# Side-chain changes in an antibody Fv modelled against a molybdopterin synthase subunit

The target is the molybdopterin synthase sulfur carrier subunit from Brockia lithotrophica.

Target sequence: MSASSVRVRLFSAVAERVGAREVEVPYREGITVGEIRSALAERYPEARDLWEVSAFAVDEAYASDEDPVSPGSLVAVIPPVSGG

Starting Fv, numbered sequentially along each chain: VH: DVQLQESGPSLVKPSQTLSLTCSVTGDSVDKNIWSWIRKFPGNRLEYMGFVNEDGLKIYNPSLKSRISITRDTSKNQYYLDLNSVTTEDTATYYCANGNRLYWGQGTLVTVSA VL: DIVLTQSPATLSVTPGNSVSLSCRASQSVGNYLHWYQQKSHESPRLLIKYANQLHSGIPSRFSGSGSGTDFTLSINSVETEDFGMYFCQQLLYPEPTFGGGTKLEIK

The two are predicted to dock like this:
Amino acid sequence: MSASSVRVRLFSAVAERVGAREVEVPYREGITVGEIRSALAERYPEARDLWEVSAFAVDEAYASDEDPVSPGSLVAVIPPVSGG
Amino acid sequence: DVQLQESGPSLVKPSQTLSLTCSVTGDSVDKNIWSWIRKFPGNRLEYMGFVNEDGLKIYNPSLKSRISITRDTSKNQYYLDLNSVTTEDTATYYCANGNRLYWGQGTLVTVSA
Amino acid sequence: DIVLTQSPATLSVTPGNSVSLSCRASQSVGNYLHWYQQKSHESPRLLIKYANQLHSGIPSRFSGSGSGTDFTLSINSVETEDFGMYFCQQLLYPEPTFGGGTKLEIK
Repeated sequence: MSASSVRVRLFSAVAERVGAREVEVPYREGITVGEIRSALAERYPEARDLWEVSAFAVDEAYASDEDPVSPGSLVAVIPPVSGG
Repeated sequence: DVQLQESGPSLVKPSQTLSLTCSVTGDSVDKNIWSWIRKFPGNRLEYMGFVNEDGLKIYNPSLKSRISITRDTSKNQYYLDLNSVTTEDTATYYCANGNRLYWGQGTLVTVSA
Repeated sequence: DIVLTQSPATLSVTPGNSVSLSCRASQSVGNYLHWYQQKSHESPRLLIKYANQLHSGIPSRFSGSGSGTDFTLSINSVETEDFGMYFCQQLLYPEPTFGGGTKLEIK
């Protein structure tokens, strides 16, 4: 059985630094937003300065690091919206 | 210059859906991020959510069960629908671009029987 | 939630004097904090970005300082057009939140 994954959409400066608009993080039962943030920071050090300051959303709602992520949920990483 | 203008009813009855339109000139709603923000009596501001250029919608979790933000690129408008309103939803509603450089004038919506 | 507490709630000042308005965050927001002005019956206007960057077109009598949890908006030599409400807003996760505001009024 293949390991499932969490789909993570990336925007703005985060997407530019990573070079992708969508990435995957390995899923495990009970995975939290904070664990996804940590996994992304470890795998994509080129955006190191952005992971801790970006908002995360799960299924169209802003989420806290303590929030669990279900299989099939879409995670979005939203860097600070002020561009200038 | 980007200009935003809210329009819609000023009075809504409890349990109904509050529906507002933001008309945008000087930029396209299919580019950038377009937000809704409301100001309650007593000056408390609440960020409600946005729609971005890809059609992604992200909402305040306190509103998730009853909010919808949509857009119509052919009319260069985006919309707020808030279902099942109560008197606690009485507020001035603003549309704003994603970096909040440009805000509409605001429209007061009163929820009253 | 990151709570922003603004003080004082009301500040009375004679035009020509200088004032400082405070915004305190419940946890560090780095420099991800904006200041807005809103006059009666007007749209909010961005004054200061990222704690201390004066927005284009804003008079130089406005300035911002601070980082982390303590932020200050300063107005040097207040003018009559400066009276109104002032809000801070943080841009860090989770969703953006705003302070309760400080009303600047004529003494």

Every structure and outcome here is a computed prediction, and none is a laboratory measurement.

## VH L56F and VH G98R

The first design changes VH L56, which lies in CDR-H2 against the target's F11, and VH G98, which lies in CDR-H3 and grazes the target's V81. (Binder residues carry VH or VL throughout; all others belong to the target.) The model suggests that the pair leaves affinity about where it was, so the starting Fv remains the working design.

VH F56 reaches beyond F11 to L74 and A76, and VH R98 rests on V81. However, the salt bridge from VH D54 to R21 disappears, as do the packing of VH Y59 on E60 and the hydrogen bond from VL H34 to S82. These gains and losses may cancel.

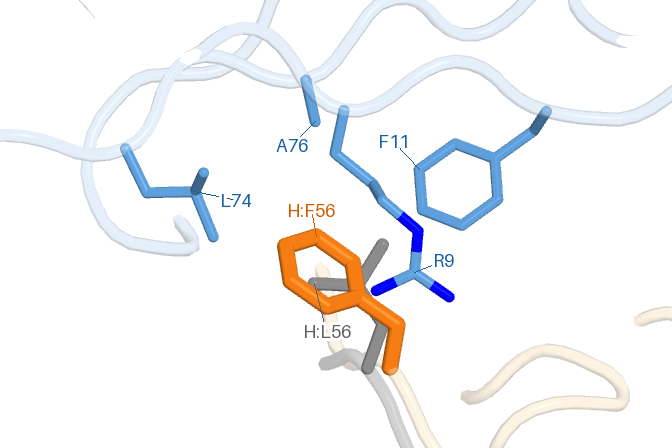
VH L56F beside R9, F11, L74 and A76, with the old side chain gray, the new one orange and target residues blue. Here and below, any dashes link polar atoms that lie close in one sampled model; the description keeps to bonds found in a majority of the models.

## VH R100I, VL Y93W and VL P96Y

VH R100, in CDR-H3, has no consistent contact with the target. In CDR-L3, VL Y93 brushes A55 and VL P96 sits against Y62. Following the three changes, the binder is predicted to bind much more weakly, and the working design stands.

The complex cannot be placed reliably, leaving no new contacts to interpret. Replacing a compact proline with tyrosine could crowd Y62 or reshape CDR-L3, but no single change can be blamed.

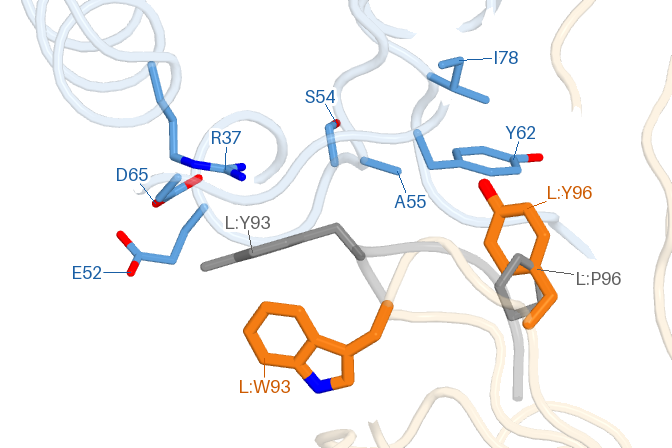
VL Y93W and VL P96Y near target residues R37, E52, A55 and Y62.

## VH F50W and VH Y59P

Both positions belong to CDR-H2. VH F50 contacts Y62 and I78, while VH Y59 packs on E60 and forms backbone-to-backbone hydrogen bonds with E60 and Y62. The predicted effect on binding is strongly unfavorable, and neither change is kept.

No dependable binding arrangement emerges. Proline lacks an amide hydrogen and restricts the main chain, so it could disrupt the backbone pairing, and tryptophan may be too large for its site. Either might account for the result.

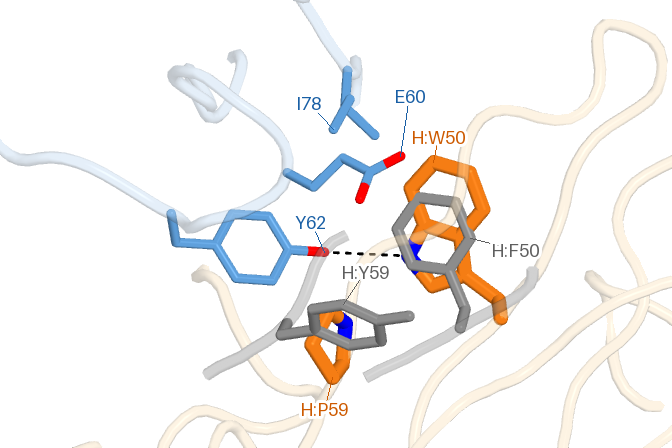
VH F50W and VH Y59P with target residues E60, Y62 and I78.

## VH I58V

VH I58, in CDR-H2, touches the strand residues A57 and I78 and the loop residues E60 and Y62. For target binding, valine is computed to be favorable, and this becomes the working design.

VH V58 retains A57, Y62 and I78 but no longer touches E60, and the hydrogen bond from VL H34 to S82 is lost. The contacts alone do not explain the gain. Possibly the shorter branched side chain fits more comfortably beside the backbone pairing while still covering the nonpolar surface.

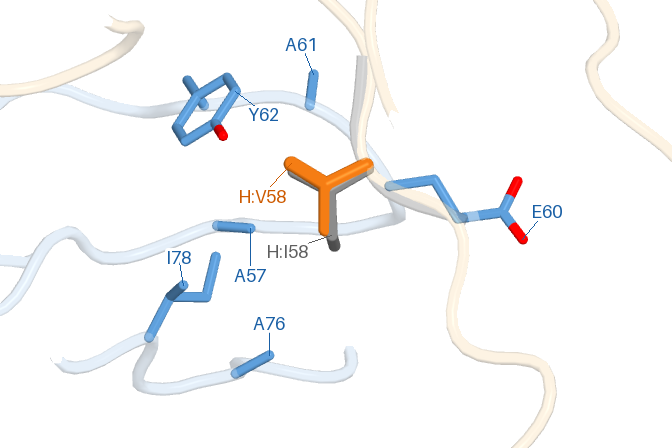
VH I58V among target residues A57, E60, Y62 and I78.

## VH G98N and VL E95L

VH G98 now makes no steady contact, and VL E95, in CDR-L3, lies against Y62. The model suggests that these changes leave affinity essentially unaltered, and they are not carried forward.

VH N98 only skims V81, while VL L95 packs on Y62 as the glutamate did. This contact probably depends more on the side chain's carbon atoms than on its charge.

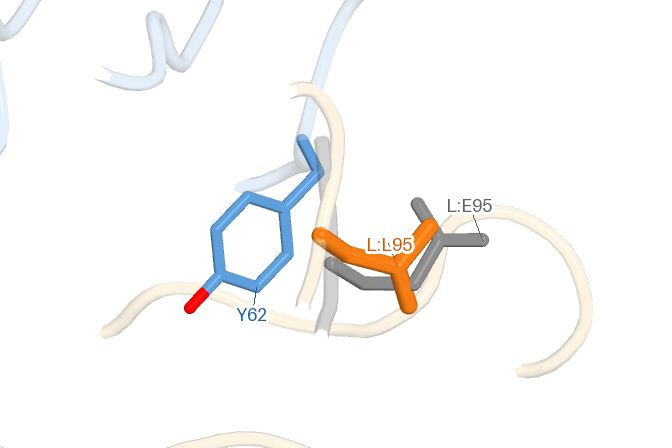
VL E95L next to the target's Y62.

## VH F50Y, VH L56I and VL Y50W

VH F50 rests on Y62 and I78, and VH L56 on F11 and A76. VL Y50, in CDR-L2, is at the edge of contact with P80 and V81. With these changes, the binder is expected to bind far more weakly than the working design, which is retained.

The prediction settles on no reliable complex. An added hydroxyl, a shifted branch point and a larger ring arrive together, and this design cannot separate their effects.

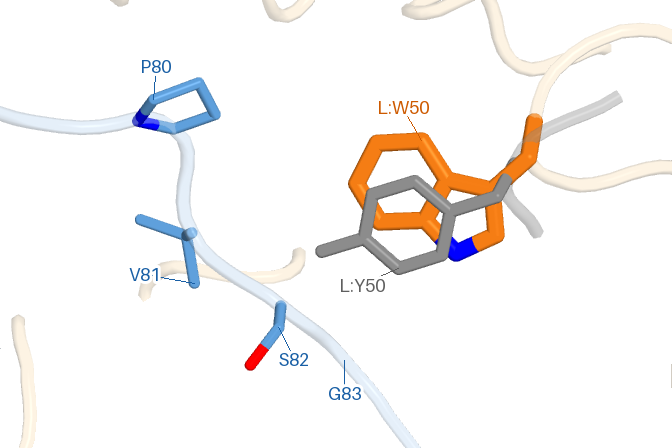
VL Y50W alongside target residues P80, V81, S82 and G83.

## VH L56F and VL Y93R

VH L56 again starts against F11 and A76, whereas VL Y93 has no stable contact. The computed effect on binding is favorable, and both changes join VH I58V in the working design.

VH F56 extends the hydrophobic contact to L74, although VH D54 stops touching F11. VL R93 forms a salt bridge with the helix residue E52, hydrogen-bonds to its backbone, and packs on A55 and R37. Its length and charge appear to suit E52 despite the nearby positive charge of R37. VH L56F brings no net gain when paired with VH G98R, which hints that VL R93 matters, but neither change is tested alone.

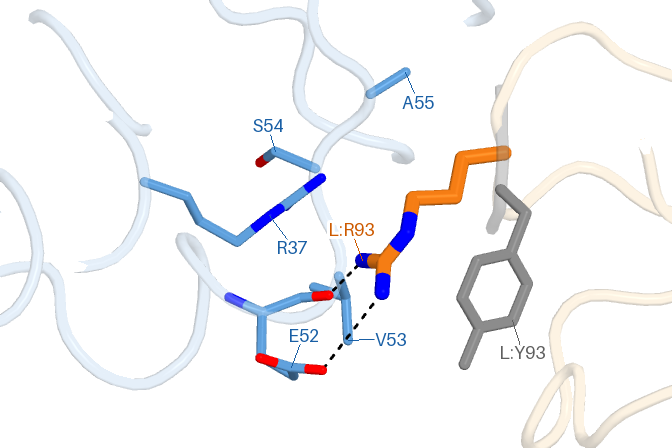
VL Y93R with target residues R37, E52 and A55.

## VH G98K

In the working design, VH G98 just reaches G83. Lysine here has no clear effect on predicted binding, so glycine stays.

VH K98 and VH N99 both pack on V81, and VL R93 gains a salt bridge with D65. Meanwhile, VH I33 leaves S82, and VH F50 and VL P96 leave G84. The change seems to trade one set of contacts with the target's C-terminal tail for another.

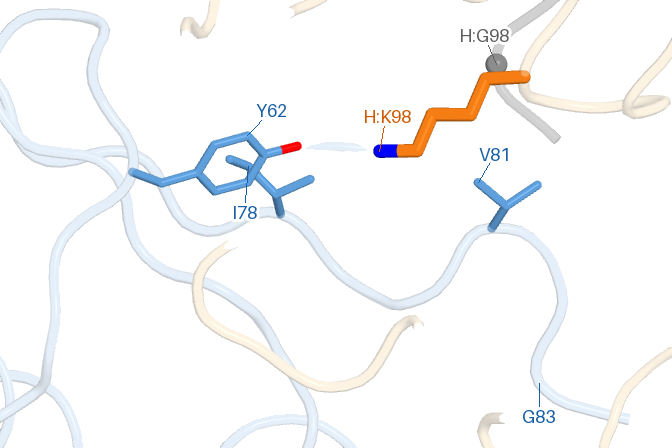
VH G98K near target residues V81 and G83.

## VH N52Q

VH N52, in CDR-H2, makes only glancing contact with F11. The model suggests that lengthening it to glutamine leaves affinity far lower than before, and the change is discarded.

VH Q52 does pack on F11, but VH D54 loses its salt bridge with R21 and VH F56 loses L74. The extra methylene may displace these neighbors or alter the loop. A residue with little direct contact can evidently still matter to the interface.

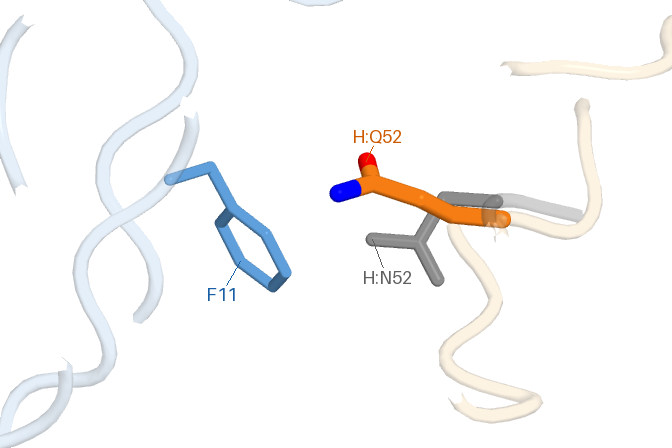
VH N52Q beside the target's F11.

## VH F50Y

This design adds only a hydroxyl to VH F50, whose ring currently touches Y62, I78 and G84. Following the change, the binder is predicted to bind much more weakly, so phenylalanine remains.

VH Y50 keeps only faint contact with Y62 and I78. The site probably offers little room for a hydroxyl, or no partner to repay its burial. This change may therefore also explain the earlier loss with VH F50Y, VH L56I and VL Y50W.

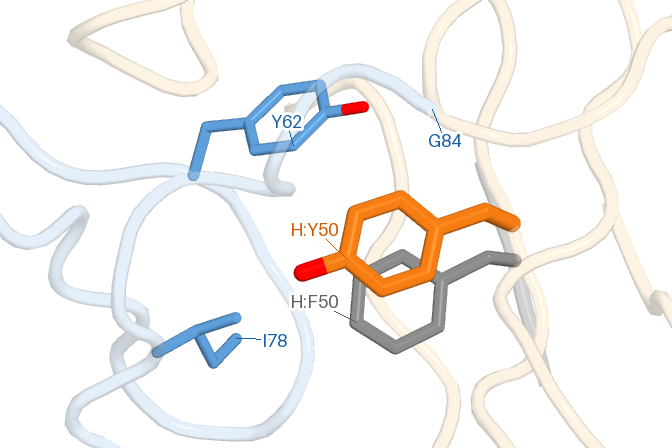
VH F50Y with target residues Y62, I78 and G84.

## VH F56L, VH G98L and VL P96I

VH F56 covers F11, L74 and A76, VH G98 grazes G83, and VL P96 contacts Y62 and G84. The modelled effect on binding is markedly unfavorable, and the working design is unchanged.

VH L56 gives up L74, VH L98 scarcely reaches V81, and VL I96 makes no lasting contact. VL P94 picks up A55 and Y62, but VH V58 loses I78 and VH F50 loses G84. Removing the proline may rearrange CDR-L3 and loosen the central packing, though the other changes could contribute.

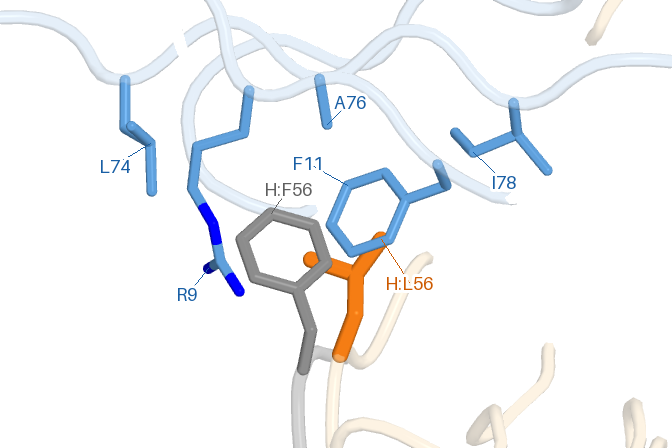
VH F56L near target residues F11, L74 and A76.

## VH I33V, VH F50Y and VH D54K

VH I33, in CDR-H1, lies on S82. VH F50 contacts Y62, I78 and G84, and VH D54, in CDR-H2, pairs with R21. For binding to the target, the combination is predicted to be highly unfavorable and is set aside.

No trustworthy complex is obtained. VH F50Y alone already causes a large loss, so little can be learned about the other changes, although lysine would be expected to repel R21.

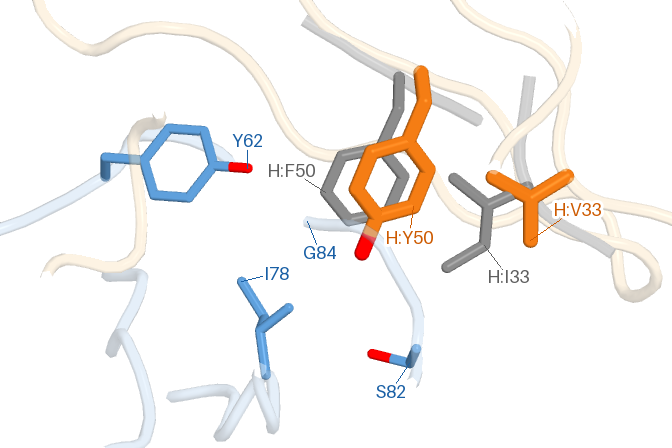
VH F50Y and VH I33V, with the variant laid onto the earlier design's pose, near target residues Y62, I78, S82 and G84.

## VH I33F

Here VH I33, still against S82, is changed on its own. The model suggests that phenylalanine leaves affinity roughly as it was, and isoleucine is kept.

VH F33 holds S82 and also reaches F11. There appears to be room for a ring, but the added contact brings no evident benefit.

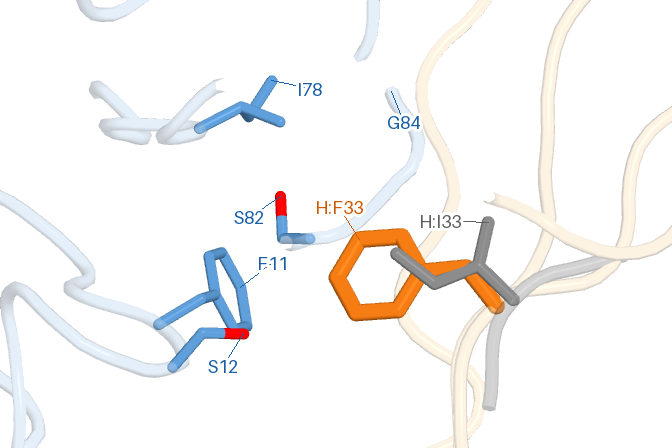
VH I33F with target residues F11 and S82.

## VH N52G and VH Y59P

VH N52 lightly touches F11, and the backbone of VH Y59 hydrogen-bonds to E60 and Y62. After both changes, binding is predicted to be far weaker, and the working design holds.

As with the previous design containing VH Y59P, the complex cannot be positioned with confidence. Disrupted backbone pairing is a plausible common cause. However, the proline is never tested alone, and glycine could independently loosen CDR-H2.

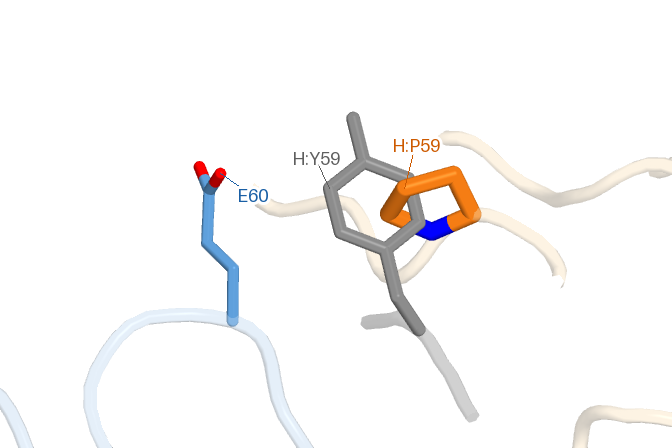
VH Y59P beside the target's E60.

## VH D54E, VH R100Y and VL Y32F

VH D54 forms a salt bridge with R21, and VH R100 now hydrogen-bonds to the backbone of G83. VL Y32, in CDR-L1, packs on V53 and P80. The predicted effect on binding is favorable, and all three changes enter the working design.

VH E54 bridges to both R9 and R21 and packs on F11. VL F32 preserves the tyrosine's contacts, while VH Y100 makes no steady ones. VL Y50 gains a hydrogen bond to the backbone of V81, but VH I33 loses S82, and VH F50 and VL P96 lose G84. Glutamate's longer reach toward the arginines is an attractive explanation, though its contribution is not isolated.

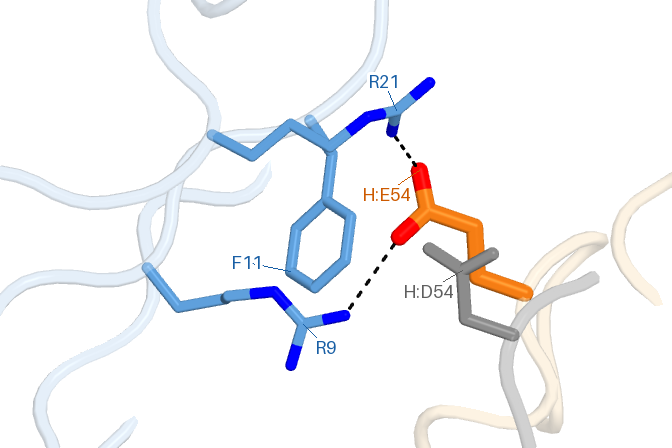
VH D54E with target residues R9, F11 and R21.

## VH I33K, VH G98R and VL F32D

VH I33 and VH G98 each graze V81, and VL F32 rests on V53 and P80. Introducing charges at these positions is computed to be strongly unfavorable for binding, and none is kept.

The binder shifts on the target. VH K33 brushes S12, VH R98 packs on V81 and hydrogen-bonds to the backbone of P79, and VL D32 hydrogen-bonds to S82. VH F50 loses Y62, and VH V58 loses A57 and A61. The new polar contacts apparently cannot replace the lost packing. Aspartate is a poor match for V53 and P80, but responsibility may be shared.

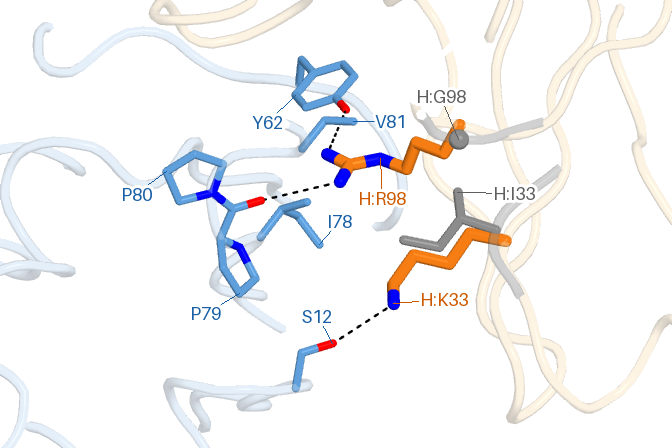
VH G98R and VH I33K near target residues S12, P79 and V81.

## The resulting Fv and the target's preferences

The best design carries VH D54E, VH L56F, VH I58V, VH R100Y, VL Y32F and VL Y93R. Its interface is modelled with confidence, and it is predicted to bind far better than the starting Fv.

Final sequence: VH: DVQLQESGPSLVKPSQTLSLTCSVTGDSVDKNIWSWIRKFPGNRLEYMGFVNEEGFKVYNPSLKSRISITRDTSKNQYYLDLNSVTTEDTATYYCANGNYLYWGQGTLVTVSA VL: DIVLTQSPATLSVTPGNSVSLSCRASQSVGNFLHWYQQKSHESPRLLIKYANQLHSGIPSRFSGSGSGTDFTLSINSVETEDFGMYFCQQLLRPEPTFGGGTKLEIK

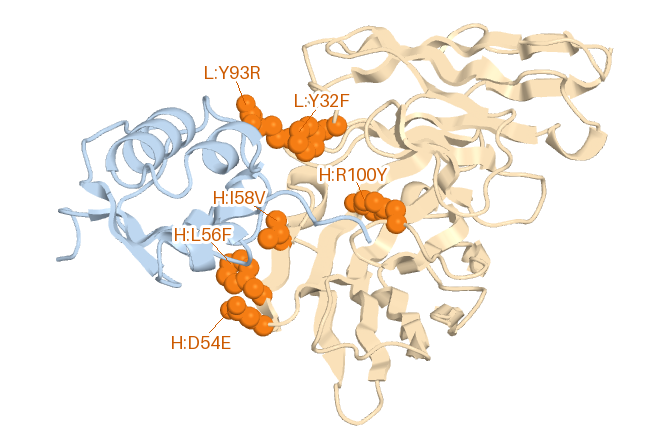
The whole final complex, with the target pale blue, the binder pale orange and side chains that differ from the start as orange spheres.

The predictions favor a closely fitted nonpolar center around Y62 and I78, with phenylalanine at VH 50 and the small, branched valine at VH 58. VH Y47, VH P61, VL E95 and VL P96 complete the packing on Y62. Alongside, the backbone of VH Y59 pairs with E60 and Y62, and VH K64 hydrogen-bonds to the backbone of D59.

Around this center, the favored designs place aromatic rings at VH 56, over F11, L74 and A76, and at VL 32, over V53 and P80. They also offer long, complementary charges: glutamate at VH 54 for R9 and R21, and arginine at VL 93 for E52. These preferences come from combined changes and are less certain individually.

The predictions argue most directly against tyrosine at VH 50 and glutamine at VH 52. More tentatively, they disfavor proline at VH 59, replacement of VL P96, a positive charge at VH 54 and aspartate at VL 32. Extra contacts from VH 33 or VH 98 offer no predicted advantage, and preserving the central packing and backbone pairing appears to matter more.